Designing a minibinder against an integrase core domain

A tyrosine projects from a strand in the middle of this binding site, with other aromatic rings on one side and charged residues on the other. The target is an integrase core domain-containing protein from Pseudomonadota, and the binder is a helical miniprotein of 68 residues. All structures and outcomes here are computed from predictions of the interface, not measured.

Target sequence: MPARPGNRQFHAPAPDRLWLSDFTYVATWAGFVYVAFVIDAYARRIVGWRASRTAHAGFVLDALEQALHHRRPLHGGGLVHHSDRGSQYVSIKYTERLAEAGIEPSVGSVGDSYDNALAETINGLYKAEVIHRRGPWRSYEAVEFATLEWVEWFNNRRLLEPIGNIPPAEAEANYYAALDQPAIAA

Starting binder: MLSEKQYEEVEEEARFVVEQIKENGLDPEKYFEQFFKVEFLIYFGGDEEKYEEFKDWVKRTFDKFLLE

In silico complex, binder last:
Amino acid sequence: MPARPGNRQFHAPAPDRLWLSDFTYVATWAGFVYVAFVIDAYARRIVGWRASRTAHAGFVLDALEQALHHRRPLHGGGLVHHSDRGSQYVSIKYTERLAEAGIEPSVGSVGDSYDNALAETINGLYKAEVIHRRGPWRSYEAVEFATLEWVEWFNNRRLLEPIGNIPPAEAEANYYAALDQPAIAA
Amino acid sequence: MLSEKQYEEVEEEARFVVEQIKENGLDPEKYFEQFFKVEFLIYFGGDEEKYEEFKDWVKRTFDKFLLE
């Protein structure tokens, strides 16, 4: 279903309605480290991530499992998971895990109704603020630790203009608080 | 092979990988091989019929950014 008139962008109306996944490469002196993110589109919160020495499908599944553990979305509750990437996100294991959790898969890059530009923006911030700024990288452990620190800071302290210049975790907290206060409009 | 958007995505990631190679003085051939293998798996699932054509394209793209 198209979005509002004059705009084809897809917006998530609540937490745990649209998750976006992608990953990127971090060059270290010992080879690549692959870092995967799962992002909740409502407030741009990183809900799962994994740094891995290998690019086997398991590391993207690990990031998904982290998100599922953290969020415990309702089975069949309308959550869609989107990625633009191919076999990592369409593997039998990955798609079976989505189905087991009642999550609707979305995979593709052309004509997609979901706005993956958000995931690309988050990856771009990670690339600039962690990979470039804190390099060079000696090891997997250095990348993992830096990513852990960045994700915590991003979710809890980073002010994001599109969500009202508050951090993602605060925007989510506000959403849930508003559900308990139906007479807010005046 | 790939859609125009998919080629753009691979190209953008290759540029980022090459930037890292240059910034850190890394061996371009080693990191090309690792990058190519992951991107090939992502888009082709290891379909060997596409291997050489895609490898040639990624290599040319990688070399382009190394020369910039």

That tyrosine is the target's Tyr25, and the binder's first two helices lie against it. Each round alters the incumbent, the best design so far.

1. What does L41E do in the binder's second helix? It is predicted to improve binding, and the variant becomes the incumbent. The backbone of Leu41 hydrogen-bonds to target Ser87, whereas Glu41 only grazes that serine. Elsewhere, binder Glu23 settles against target His132, while contacts with target Phe23 and Arg85 are lost. These shifts do not readily explain the gain.

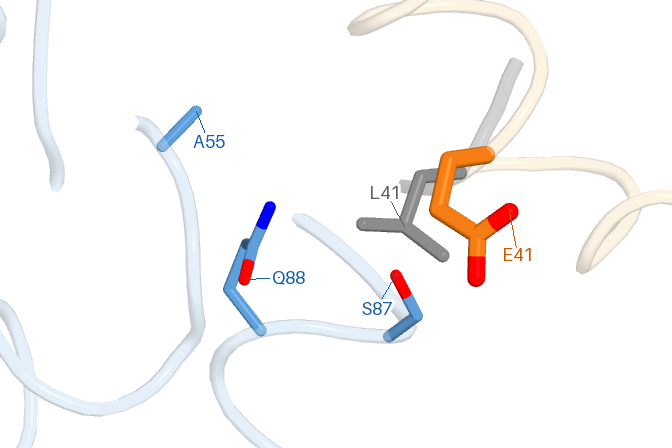
L41E beside target Ala55, Ser87 and Gln88, with the old side chain gray, the new one orange and target residues blue. Only one of the repeated predictions is pictured each time, with dashes for its possible hydrogen bonds; the description keeps to bonds found in a majority of the models.

2. How do F16Q in the first helix and E39A in the second fare together? The variant is predicted to bind far worse and is dropped. Binder Phe16 rests against target Lys127, Ile131 and His132, while binder Glu39 hydrogen-bonds to target Tyr25 and forms a salt bridge with Arg85. The variant cannot be placed reliably, so its contacts are unknown, and neither replacement can be blamed alone.

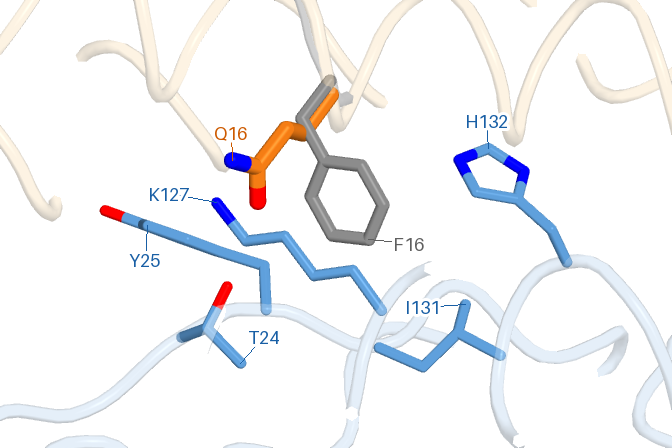
F16Q, superimposed on the incumbent's pose, near target Lys127, Ile131 and His132.

3. What if E13D shortens an acid in the first helix? Predicted binding is about the same, so the incumbent stays. Binder Glu13 hydrogen-bonds to target Thr24, lies against Tyr25 and pairs with both Arg85 and Lys127. Aspartate keeps only the Tyr25 and Arg85 contacts, suggesting that glutamate's extra reach adds little.

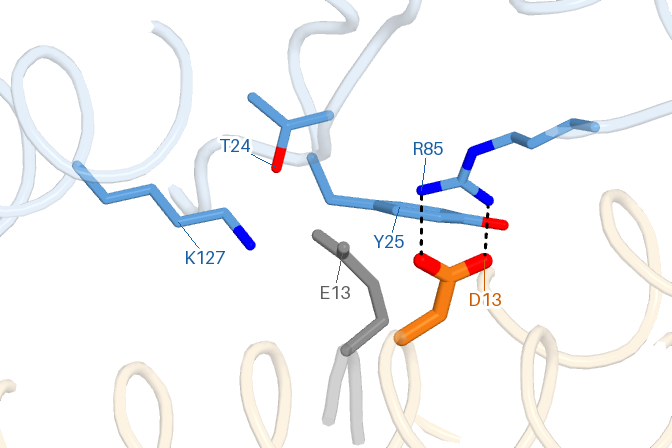
E13D with target Thr24, Tyr25, Arg85 and Lys127.

4. What happens when E9G and E13H remove two acids from that helix? The pair leaves predicted binding essentially unchanged and is not kept. Binder Glu9 sits near the like-charged target Asp84, whereas glycine merely brushes Arg85. Binder His13 gives up the salt bridges and lies against target Phe23, Tyr25 and Arg85. Reduced repulsion and new packing may offset the lost charge pairs, or those pairs may matter little.

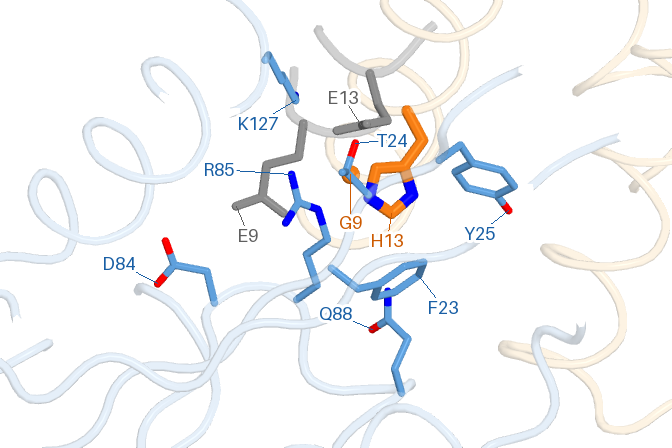
E9G and E13H among target Phe23, Tyr25, Asp84, Arg85 and Lys127.

5. What comes of K50Y in the third helix and E68Q at the chain's end? The variant is predicted to bind about as well as the incumbent, which stands. Neither position makes lasting contact with the target before or after, which probably explains the result.

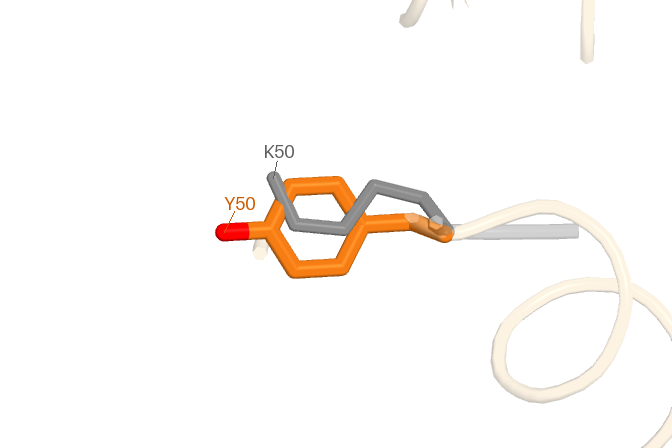
K50Y, with no target residue close enough to draw.

6. How does the design respond to F16I with F35L, in the second helix? Together they are predicted to destabilize the complex greatly, and both are discarded. In the incumbent, Phe16 meets target Lys127, Ile131 and His132, and Phe35 meets target Tyr25 and Phe32. No dependable arrangement emerges for the variant. Keeping both positions hydrophobic is apparently not enough, although their separate effects are unknown.

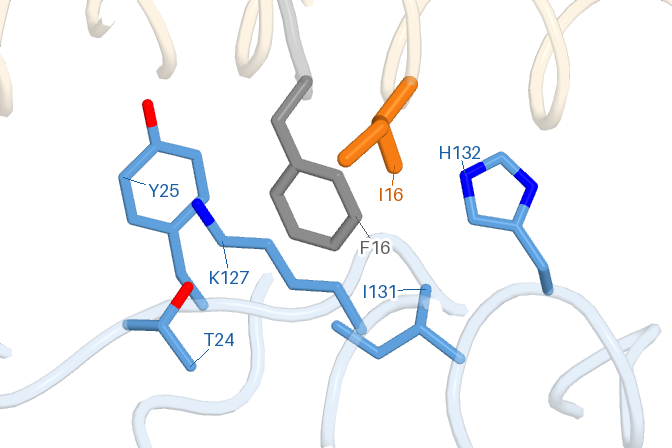
F16I near target Lys127, Ile131 and His132.

7. What is the effect of Y31M in the second helix? This design is predicted to bind more weakly, so tyrosine stays. Binder Tyr31 lies against target Ala27, Gly31 and Phe32 and hydrogen-bonds to the backbone of Thr28 and Gly31. Methionine retains the Ala27 and Phe32 contacts but makes neither bond. A flat ring tipped with a hydroxyl seems to fit this target loop better.

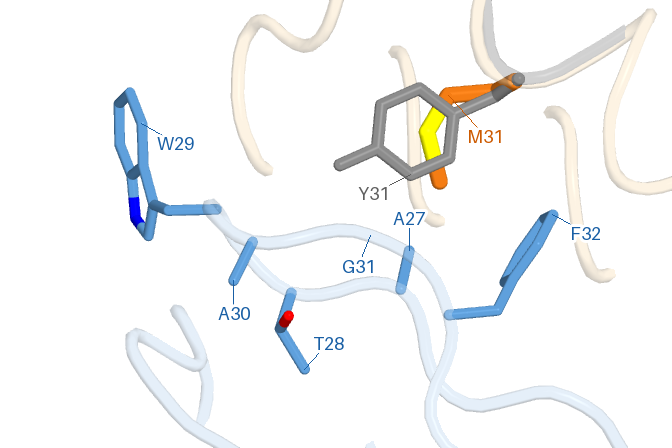
Y31M beside the target stretch from Ala27 to Phe32.

8. And Y31L, combined with E9D? Predicted binding hardly moves, and the incumbent remains. Binder Leu31 touches target Gly31 and Phe32 without tyrosine's hydrogen bonds, while binder Asp9 only skims target Asp84 and Arg85. Leucine may fit adequately, or reduced repulsion from Asp84 may mask a cost. Either way, this design appears to manage without those bonds.

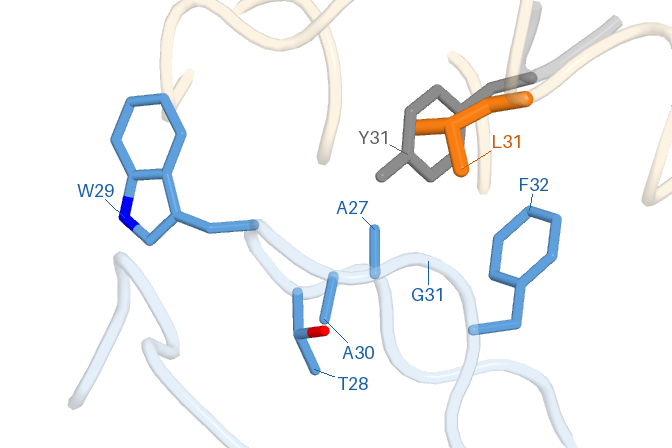
Y31L with target Ala27, Thr28, Gly31 and Phe32.

9. What follows from V38R in the second helix? The replacement is predicted to impair binding and is set aside. Binder Val38 nestles among target Tyr25, Tyr34 and Ala55. Arginine adds a hydrogen bond to the Ala55 backbone but loses Tyr34. This largely nonpolar patch probably suits a compact hydrophobic side chain better than a long, charged one.

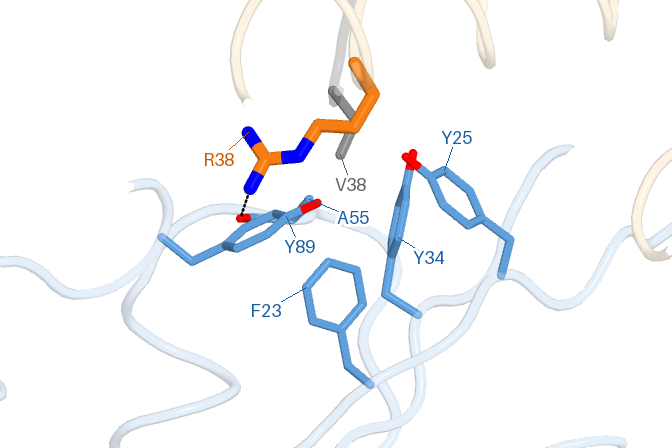
V38R among target Phe23, Tyr25, Tyr34 and Ala55.

10. Where do Q20M in the first helix and F35V in the second lead? They give a design predicted to bind far more weakly, and the incumbent holds. Binder Gln20 hydrogen-bonds to the backbone of target Tyr25 and Ala27 and touches Val26, Ala27 and Ile131. Methionine, lacking the amide, keeps only Ile131. Binder Val35 still reaches target Tyr25 and Phe32, though with a smaller side chain. Lost hydrogen bonds are a plausible cause, but either replacement could contribute.

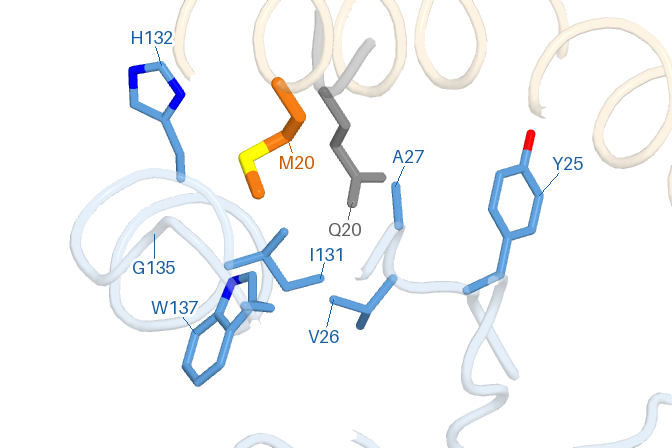
Q20M near target Tyr25, Val26, Ala27 and Ile131.

11. How does Y31I compare with the incumbent? It is predicted to bind much worse and is not carried forward. Of the binder tyrosine's contacts, isoleucine preserves only target Phe32, letting go of Ala27, Thr28 and Gly31. Unlike methionine and leucine, it branches right beside the backbone, which may keep it from fitting against the loop.

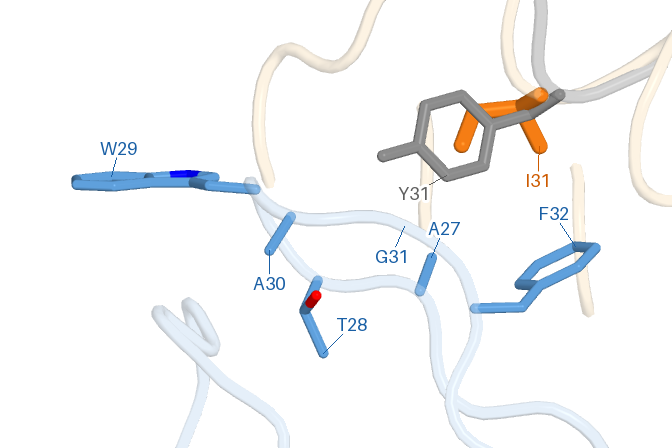
Y31I alongside target Ala27 through Phe32.

12. What results from F16D together with L26F, in the loop after the first helix? The pair is predicted to bind more tightly and forms the new incumbent. Binder Asp16 loses phenylalanine's contact with target Ile131, but stays against Lys127 and hydrogen-bonds to His132, polar neighbors that could suit an acid. Binder Leu26 scarcely reaches target Ala27, Thr28 and Trp29, whereas the larger Phe26 lies against all three. Neither replacement earns the credit alone, but a ring at position 16 is evidently dispensable in this combination.

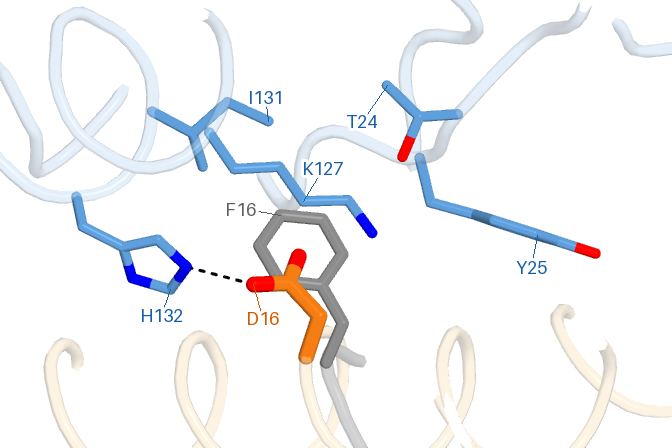
F16D with target Lys127, Ile131 and His132.

13. What do K59R and L66A do in the third helix? They make no appreciable difference to predicted binding and are not adopted. Neither position engages the target steadily, before or after. Contacts shift elsewhere, including a new salt bridge from binder Asp16 to target Lys127 and less packing against target Ala27, without a net effect.

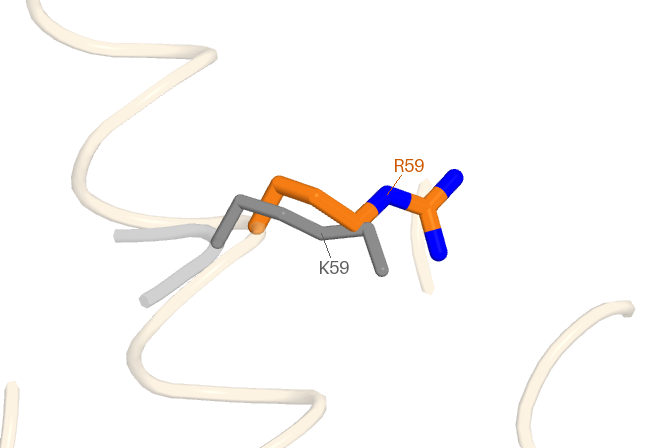
K59R, with no target residue near enough to show.

14. What about Q20M paired with I42L in the second helix? This combination is predicted to impair binding severely, leaving the incumbent in place. Binder Met20 touches target Tyr25, Val26, Ala27 and Ile131, yet lacks glutamine's bonds to the backbone. Binder Leu42 keeps target Phe23, trades Arg85 for Gln88 and gains a backbone hydrogen bond to Ser87. Both designs carrying Met20 fare very poorly, suggesting that packing cannot replace the amide, although Q20M is never tested alone.

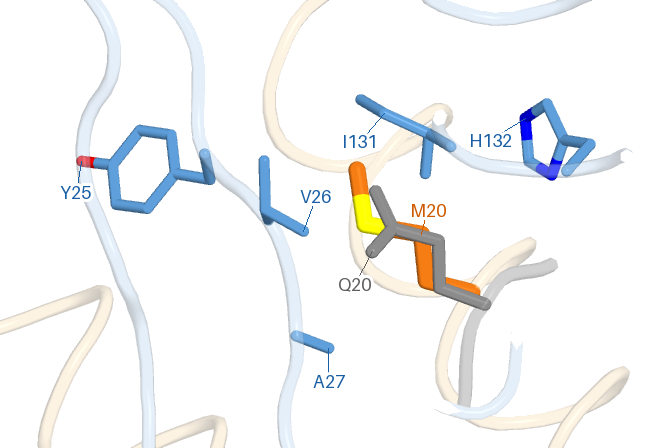
Q20M beside target Tyr25, Val26, Ala27, Ile131 and His132.

15. How does V38S affect the complex? It is predicted to destabilize it, so valine is retained. In this incumbent, Val38 contacts target Phe23, Tyr25, Tyr34 and Ala55. Serine keeps both tyrosines and hydrogen-bonds to Tyr34, but loses Phe23 and Ala55. As with arginine, a new polar bond does not seem to repay the lost nonpolar contact.

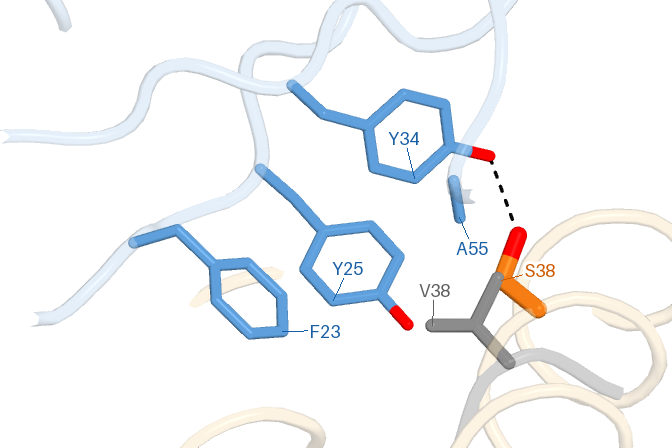
V38S among target Phe23, Tyr25, Tyr34 and Ala55.

16. What does V17M bring to the first helix? The variant is predicted to bind far worse and is rejected. Both valine and methionine touch target Tyr25 and Phe32, so the partners alone do not explain it. However, binder Gln34 moves its hydrogen bond from the target's Phe32 backbone to Tyr34, and binder Val38 loses target Phe23. The longer side chain may be disturbing how the second helix sits.

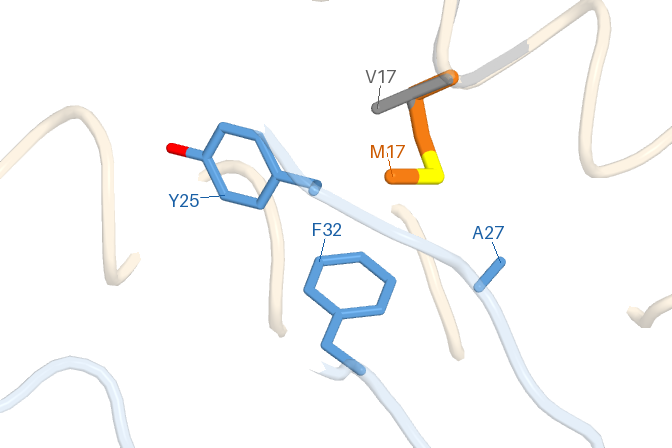
V17M near target Tyr25, Ala27 and Phe32.

The best design overall comes from round 12 and carries L41E, F16D and L26F. It is predicted to bind far better than the starting binder.

Final binder: MLSEKQYEEVEEEARDVVEQIKENGFDPEKYFEQFFKVEFEIYFGGDEEKYEEFKDWVKRTFDKFLLE

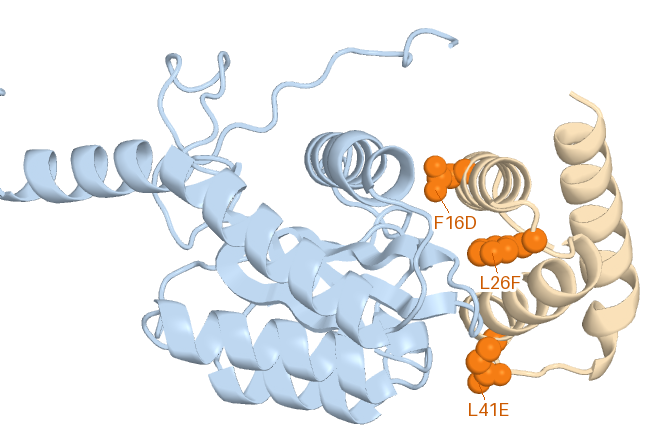
The final complex, with the target pale blue, the binder pale orange and the side chains changed by F16D, L26F and L41E as orange spheres.

The predictions favor a binder that covers target Tyr25 and its aromatic neighbors with closely fitting nonpolar side chains: compact valines at binder positions 17 and 38, and probably phenylalanine at 35, which is changed only in pairs. Along the target's strand and the loop beyond it, they favor binder Gln20, whose amide can bond to the backbone, and Tyr31, with leucine tolerated there alongside E9D. Binder Phe26 against target Trp29 and binder Asp16 beside target Lys127 and His132 are favored as a pair. Glutamate is preferred to leucine at binder position 41, for unclear reasons.

Binder positions 9 and 13 and the tested sites away from the interface appear permissive, while Glu39 is prudent to keep, though its role is not isolated. The predictions argue against methionine at 17, arginine or serine at 38, methionine and especially isoleucine at 31, and probably the loss of the amide at 20.